Scientist: The target is a putative NTP binding protein from Legionella: MMQQSLEFKLSNELTFDTVESDYKRLLKAIQDNDTKNFCLDLQHVTECDSAGLALLIEAKRLCKQYDKSLLIHGMSKDIYALAKFGGVEVMINDKQ

The starting nanobody, numbered sequentially like the target, is: EVQLVESGGGLVQAGGSLRLSCVASGITLSDYYLAWYRQPPGNERDWVATIVNDQTFYADSVKGRFTVSRDNAKNTLYLQMNSLEPEDTATYYCWDQDEEIWGQGTLVTVSS

Folding the sequences together gives this model.
Amino acid sequence: MMQQSLEFKLSNELTFDTVESDYKRLLKAIQDNDTKNFCLDLQHVTECDSAGLALLIEAKRLCKQYDKSLLIHGMSKDIYALAKFGGVEVMINDKQ
Amino acid sequence: EVQLVESGGGLVQAGGSLRLSCVASGITLSDYYLAWYRQPPGNERDWVATIVNDQTFYADSVKGRFTVSRDNAKNTLYLQMNSLEPEDTATYYCWDQDEEIWGQGTLVTVSS
Repeated sequence: MMQQSLEFKLSNELTFDTVESDYKRLLKAIQDNDTKNFCLDLQHVTECDSAGLALLIEAKRLCKQYDKSLLIHGMSKDIYALAKFGGVEVMINDKQ
Repeated sequence: EVQLVESGGGLVQAGGSLRLSCVASGITLSDYYLAWYRQPPGNERDWVATIVNDQTFYADSVKGRFTVSRDNAKNTLYLQMNSLEPEDTATYYCWDQDEEIWGQGTLVTVSS
């Protein structure tokens, strides 16, 4: 039986200017949907700072709090490098 | 002495197809997060496709044309590319999240 996932799109920028709005949208989506499996599609994200990384960590924490899984995909090489430099690539290694 | 080796690239006409392979040696490819990226000439490396467990995800620009798959018996990750367009011209790299390693890349050139 194929599992149904909800694909949630963040803003094109993940920065201190956008994270509060994105957080509110994500929380509402988590609360309003019965779907257990959430996916964040980062392919359109062109800019990410430390606030953006914190949002990704918080997204994983929120999904766990609501007994949901979170998969992050589409991350550009540059954003992945920033996450690794900041010590937060664990959100990419969700399987363990 | 862990290596990922991409192959299958080449020159192809627009509308054509290619299948890329990524063979791992020194490790078993990850069961749970493998990806393809590409770097167009003069540009940065962009995400193409991901396979994690049984789920696949694709960049919007390749959806419906590309298929990522894995053959565990051959320790190989594949990218089937159909309906190729000139904008698909790039060096294609495979990536294993667990080892955090890239291959050397395989060049795909799509002529009009």

Colleague: Every structure and outcome here is a computed prediction about the interface, not a measurement.

Scientist: What happens with glutamine in place of both Tyr32 and Tyr33 in the nanobody's CDR1, plus asparagine in place of Val52 in CDR2?

Colleague: The variant ranks about level with the start, which remains the baseline. Gln33 and Asn52 still rest against the target's Leu71. Position 32 loses contact with target Lys95, and position 33 loses its hydrogen bond to the target's Ile72 backbone, so neither interaction seems essential here.

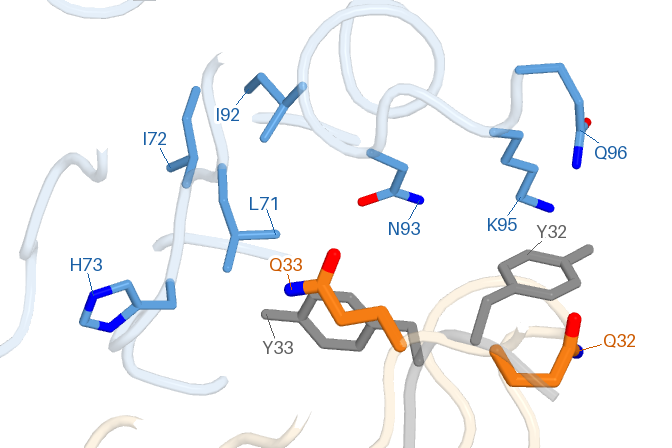
Glutamine replacing Tyr32 and Tyr33 near target Leu71, Ile72 and Lys95, with old side chains gray, new ones orange and target residues blue. These views use one predicted model apiece and draw its polar contacts as dashes; some don't hold up in repeat predictions, and the text doesn't count them.

Scientist: And isoleucine in place of Tyr33 alone?

Colleague: The calculation is essentially indifferent, so the baseline stands. Isoleucine keeps the nonpolar contact with target Leu71 but has no hydroxyl to offer the Ile72 backbone. Elsewhere, binder Arg45 gains a backbone hydrogen bond with target Lys77, and binder Gln97 meets target Tyr80, which may offset the loss.

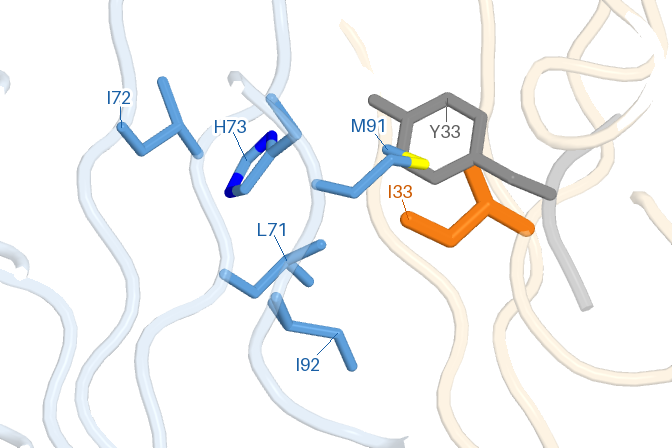
Isoleucine replacing Tyr33 beside target Leu71 and Ile72.

Scientist: What about leucine in place of Phe57, in CDR2?

Colleague: That is predicted to improve binding and becomes the baseline. Phenylalanine lies across Cys39, Leu71 and His73 on the target's strands, whereas leucine touches only His73. Binder Tyr33 loses its bond to target Ile72, but binder Asp60 gains a salt bridge with target Lys9, and the Arg45 backbone bond appears. The smaller side chain may let the framework settle more comfortably.

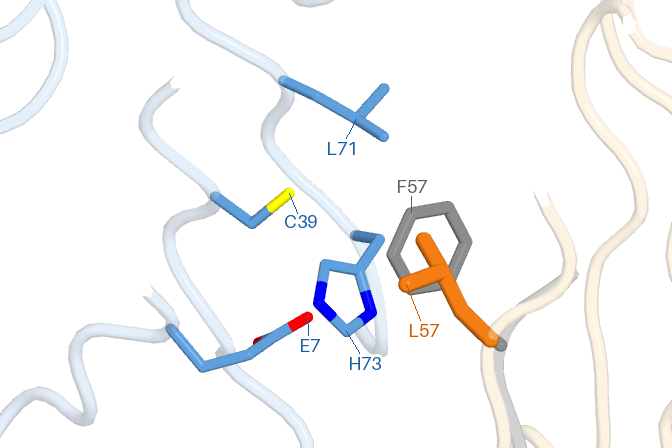
Leucine replacing Phe57 near target Cys39, Leu71 and His73.

Scientist: Suppose we put asparagine in place of Tyr32, glutamate in place of Tyr33 and phenylalanine in place of Leu57.

Colleague: The variant ranks far worse, with no reliable placement on the target. In the baseline, Tyr32 touches target Asn93 and Lys95 and hydrogen-bonds to the Asp94 backbone, while Tyr33 touches target Leu71. A negative charge may sit poorly beside that leucine, but the three replacements can't be separated.

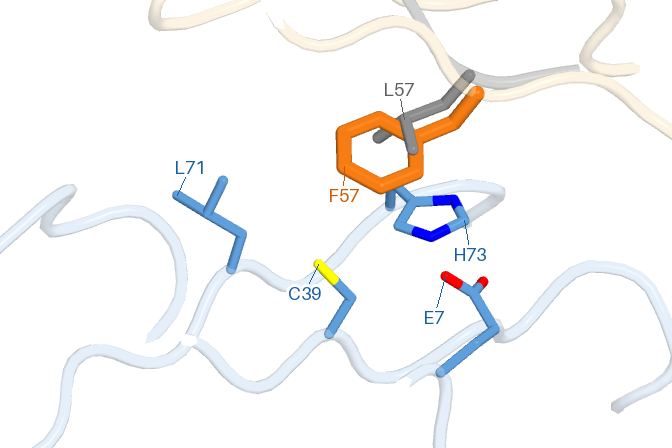
Phenylalanine replacing Leu57 near target Cys39, Leu71 and His73.

Scientist: How does isoleucine in place of Leu29, in CDR1, fare?

Colleague: It is favored by the calculation and carried forward. Neither side chain makes lasting contact with the target, so the cause is unclear; the branched isoleucine may shift the loop. Binder Tyr33 now reaches target Asn93 and binder Glu44 reaches target Ser76, while binder Tyr32 leaves target Lys95.

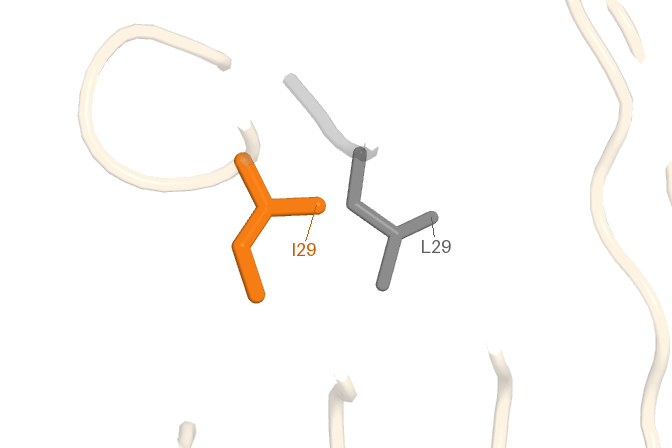
Isoleucine replacing Leu29, with no target residue close enough to draw.

Scientist: What about asparagine in place of Tyr32 with arginine in place of Tyr33?

Colleague: The pair is strongly disfavored, and the predicted binding mode becomes uncertain. Tyr32 has no stable contact to lose, whereas Tyr33 lies against target Leu71 and Asn93. That makes position 33 the likelier cause, though only by inference.

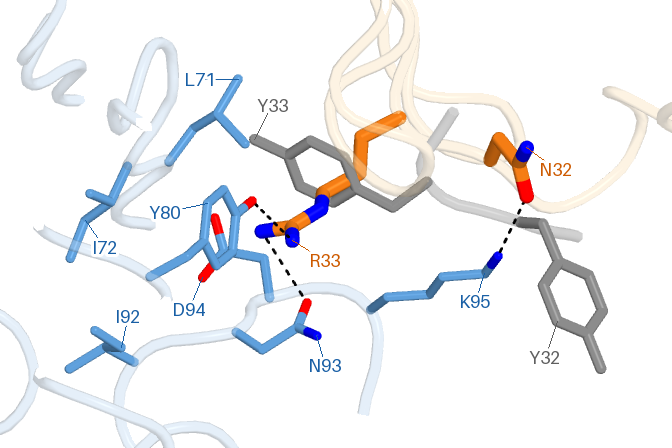
Asparagine and arginine replacing Tyr32 and Tyr33 near target Leu71, Asn93 and Lys95.

Scientist: And arginine in place of Tyr33 by itself?

Colleague: It also ranks far worse, again without a trustworthy complex. On this baseline, exchanging the ring beside target Leu71 and Asn93 for a long, charged chain is enough to unsettle the prediction.

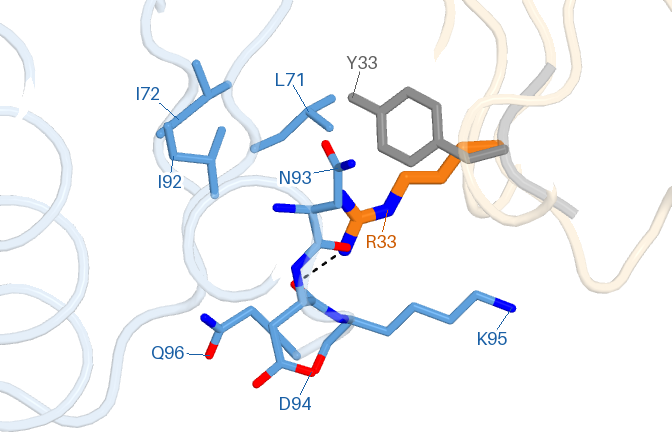
Arginine replacing Tyr33 near target Leu71, Asn93 and Lys95.

Scientist: In CDR2, what comes of glutamate in place of Asp54 and tyrosine in place of Leu57?

Colleague: They are predicted to impair binding severely, and no dependable arrangement emerges. Asp54 makes no regular contact, while Leu57 now touches both Leu71 and His73 of the target. A bulky ring at 57 would fit the earlier preference for leucine as an explanation, but glutamate may contribute.

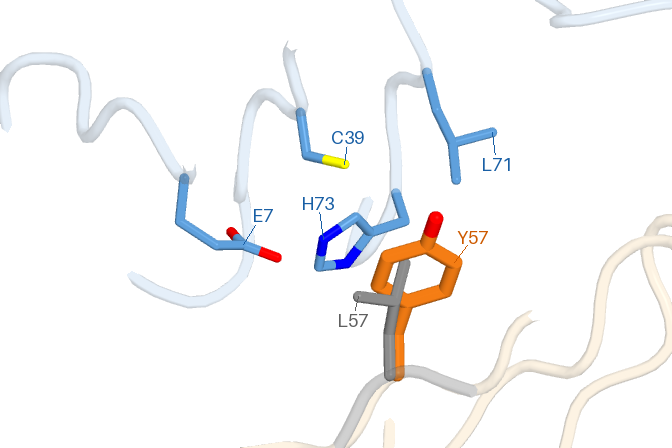
Tyrosine replacing Leu57 near target Cys39, Leu71 and His73.

Scientist: What about isoleucine in place of Val52, serine in place of Asp54 and glutamine in place of Ala59?

Colleague: This variant ranks much worse and can't be positioned with confidence. In the baseline, Val52 sits against target Leu71, Ala59 only grazes target Gln43, and Asp54 has no consistent partner. Enlarging 52 or 59 could crowd the interface, though neither is tested alone.

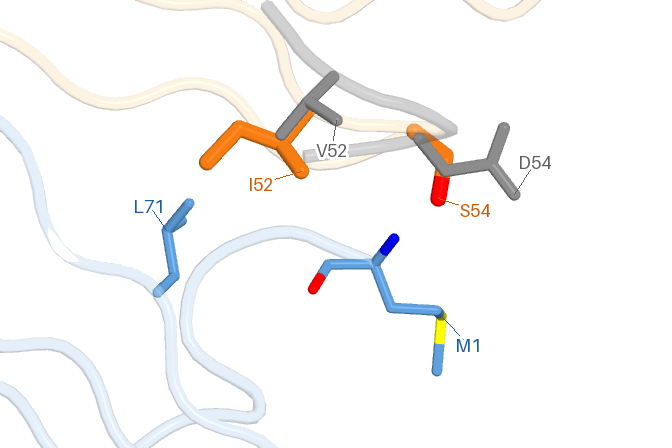
Isoleucine and serine replacing Val52 and Asp54 near target Met1 and Leu71, with the variant laid onto the earlier design's pose.

Scientist: And leucine in place of Tyr33, threonine in place of Asp54 and tryptophan in place of Thr56?

Colleague: The calculation heavily disfavors them and finds no convincing fit. Of the original residues, only Tyr33 holds contacts, with target Leu71 and Asn93. Since isoleucine was tolerated there earlier, the CDR2 replacements may matter, but the contacts don't settle it.

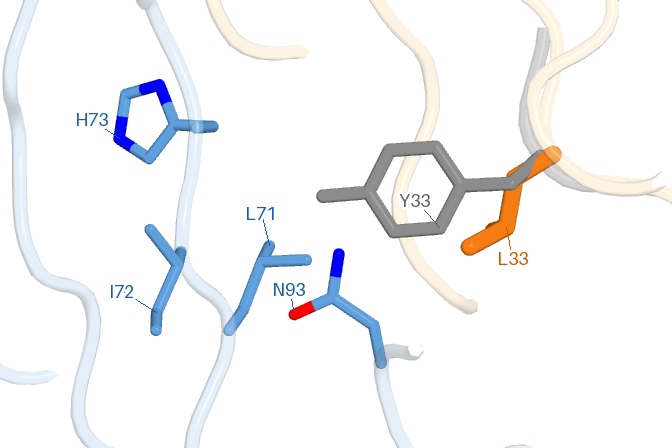
Leucine replacing Tyr33 near target Leu71 and Asn93, with the variant laid onto the earlier design's pose.

Scientist: What happens with asparagine in place of both Asp31 and Tyr32, and arginine in place of Gln55?

Colleague: The combination is predicted to boost binding and becomes the baseline. Position 31 still brushes target Lys95, and Asn32 now does too. Position 55 trades a hydrogen bond with target Ser5 for contact with target Leu71, a nonpolar surface that could suit arginine's hydrocarbon stem. Binder Gln97 loses a hydrogen bond to the target's Met91 backbone. No single replacement can take the credit.

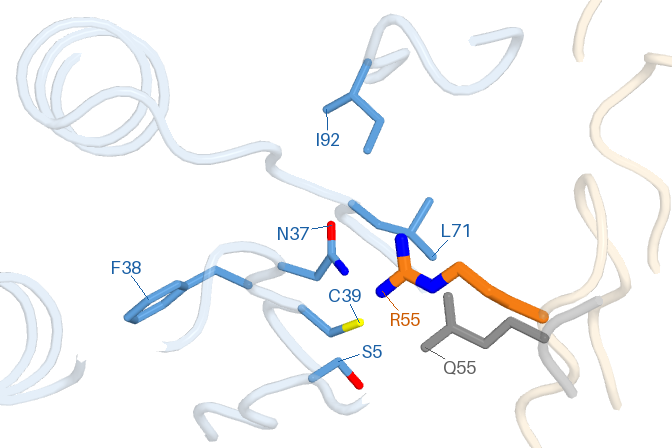
Arginine replacing Gln55 near target Ser5 and Leu71.

Scientist: From there, what about valine in place of Asn31, lysine in place of Asn32 and leucine in place of Val52?

Colleague: Predicted binding diminishes sharply. Positions 31 and 32 lose their light contact with target Lys95, and Leu52 only skims target Leu71, where valine fits closely. Lysine might be repelled by Lys95, or leucine might be the wrong shape.

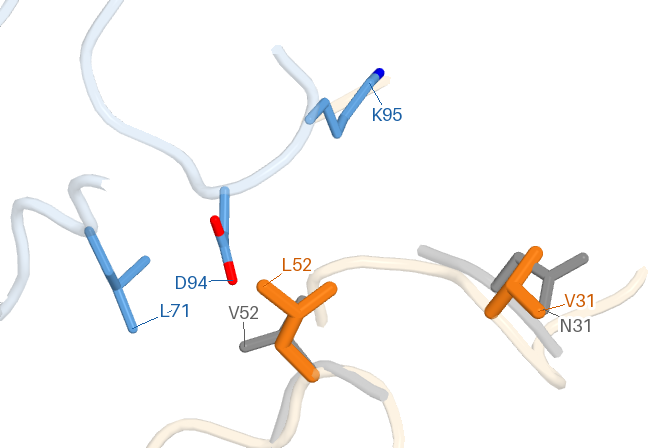
Valine and leucine replacing Asn31 and Val52 near target Leu71, Asp94 and Lys95.

Scientist: And aspartate in place of Asn53, in CDR2, with phenylalanine in place of Leu57?

Colleague: That ranks far worse. Phenylalanine adds target Glu7 and Cys39 to the contacts with Leu71 and His73, and binder Tyr33 regains its bond to target Ile72. However, binder Tyr37 leaves target Ser76, and the Arg45 backbone bond to target Lys77 disappears, suggesting that the ring displaces the framework. Asp53 also loses asparagine's faint contact with target Asp94 and Lys95, perhaps through repulsion from Asp94.

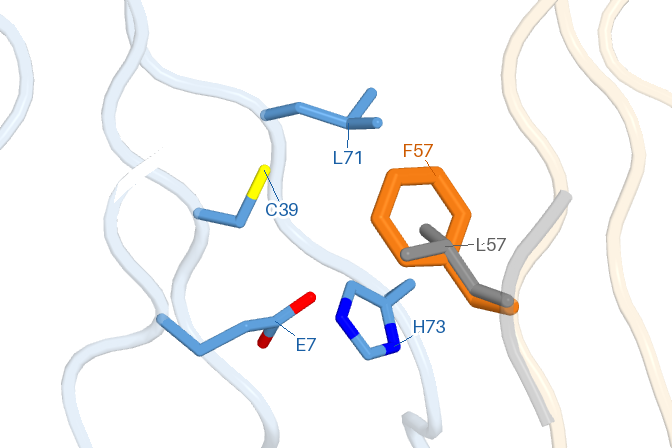
Phenylalanine replacing Leu57 near target Glu7, Cys39, Leu71 and His73.

Scientist: In CDR3, how does histidine in place of Asp98 do?

Colleague: It is predicted to impair binding greatly. Aspartate forms a salt bridge with target Lys95, while the mostly neutral histidine finds no lasting partner. As this is the only replacement, the lost charge pair is the likely reason.

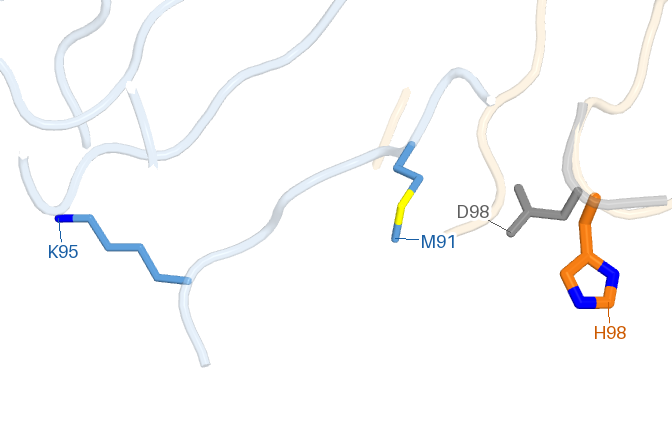
Histidine replacing Asp98 near target Met91 and Lys95.

Scientist: What about aspartate in place of both Asn31 and Arg55?

Colleague: The variant is strongly disfavored, and its position on the target is unresolved. Asn31 only brushes target Lys95, and earlier baselines carry aspartate there. Position 55 is more suspect, since a short acid is a poor substitute for arginine's stem against target Leu71.

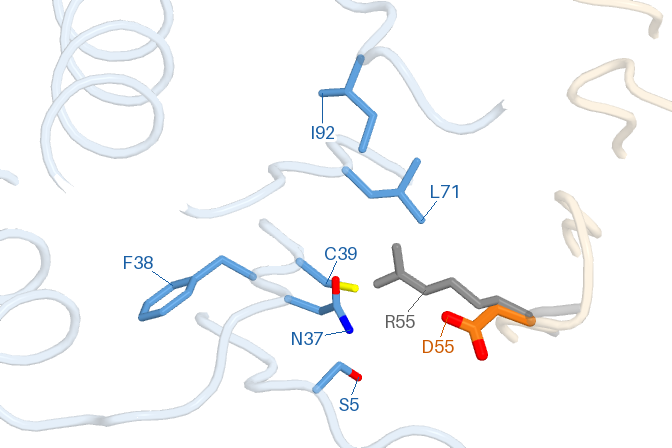
Aspartate replacing Arg55 near target Ser5 and Leu71, with the variant laid onto the earlier design's pose.

Scientist: And arginine in place of Tyr33, with aspartate in place of Glu99 in CDR3?

Colleague: This ranks better and becomes the baseline. Tyrosine touches target Leu71 and Met91; arginine lies along Leu71 and Lys95 and hydrogen-bonds to the target backbone at Ile72, Ile92 and Asp94. Its guanidinium group is well suited to backbone carbonyls. Binder Asn53 gains a hydrogen bond to the target's Lys95 backbone, and binder Gln97 gains one to target Asn93. In exchange, Gln97 leaves target Tyr80, binder Leu57 leaves target Leu71, and binder Lys63 approaches the like-charged target Lys9.

Neither residue at 99 holds a target contact. Because arginine at 33 ranked far worse before, it appears to depend on context: Asp99, the intervening replacements at 31, 32 and 55, or both.

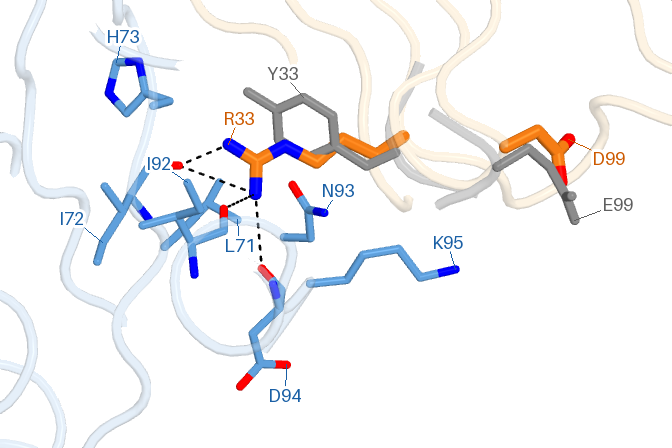
Arginine and aspartate replacing Tyr33 and Glu99, with target Leu71, Ile72, Ile92, Asp94 and Lys95.

Scientist: What about asparagine in place of Arg33, phenylalanine in place of Arg55 and glutamine in place of Trp95 in CDR3?

Colleague: They are predicted to diminish binding drastically, leaving no credible complex. Asparagine is probably too short for Arg33's backbone bonds. Phenylalanine can't make the hydrogen bond Arg55 now forms with target Ser5, and glutamine lacks the ring that binder Trp95 sets against target Tyr80. Any of these could matter.

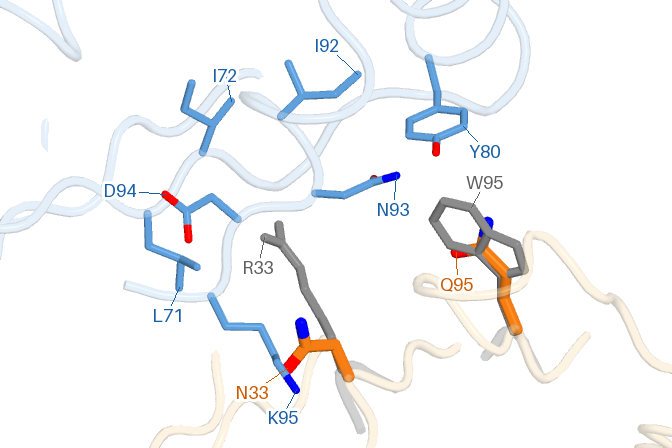
Asparagine and glutamine replacing Arg33 and Trp95 near target Leu71, Tyr80 and Ile92, with the variant laid onto the earlier design's pose.

Scientist: Which design is best overall?

Colleague: The one carrying Ile29, Asn31, Asn32, Arg33, Arg55, Leu57 and Asp99. It ranks far better than the start, with a confidently predicted interface: EVQLVESGGGLVQAGGSLRLSCVASGITISNNRLAWYRQPPGNERDWVATIVNDRTLYADSVKGRFTVSRDNAKNTLYLQMNSLEPEDTATYYCWDQDDEIWGQGTLVTVSS

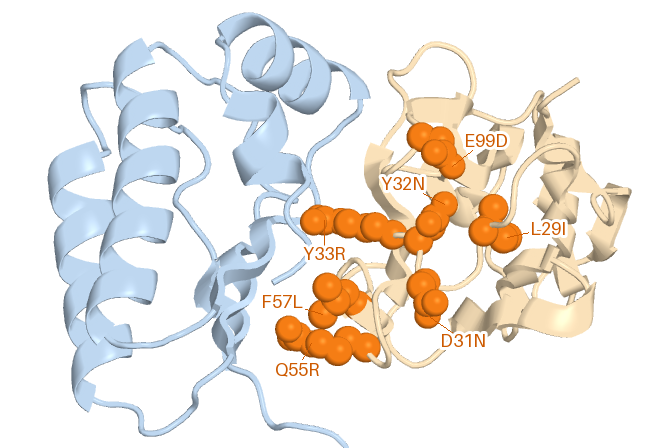
The whole final complex, with the target pale blue, the binder pale orange and side chains that differ from the start as orange spheres.

Scientist: So what does this target want from a binder?

Colleague: The predictions favor an acid at binder position 98 for target Lys95, and compact nonpolar side chains at the target's strands: Val52 against Leu71 and Leu57 against His73. They favor arginine at 33 reaching the target backbone, but only in the final surroundings, which include Ile29, asparagines at 31 and 32, Arg55 and Asp99.

Other modelled contacts are retained without being tested alone. Binder Tyr37, Arg45 and Trp47 line the target from Gly74 to Lys77. The acidic binder Asp60 and Glu100 pair with target Lys9 and Lys84, and the aromatic binder Trp95 meets target Tyr80.

The clearest things to avoid are losing the charge at 98 and placing an aromatic ring at 57, even though it touches more of the target. Larger residues at 52, acids at 53 or 55 and changes at 54 also accompany poor predictions, though always alongside other replacements.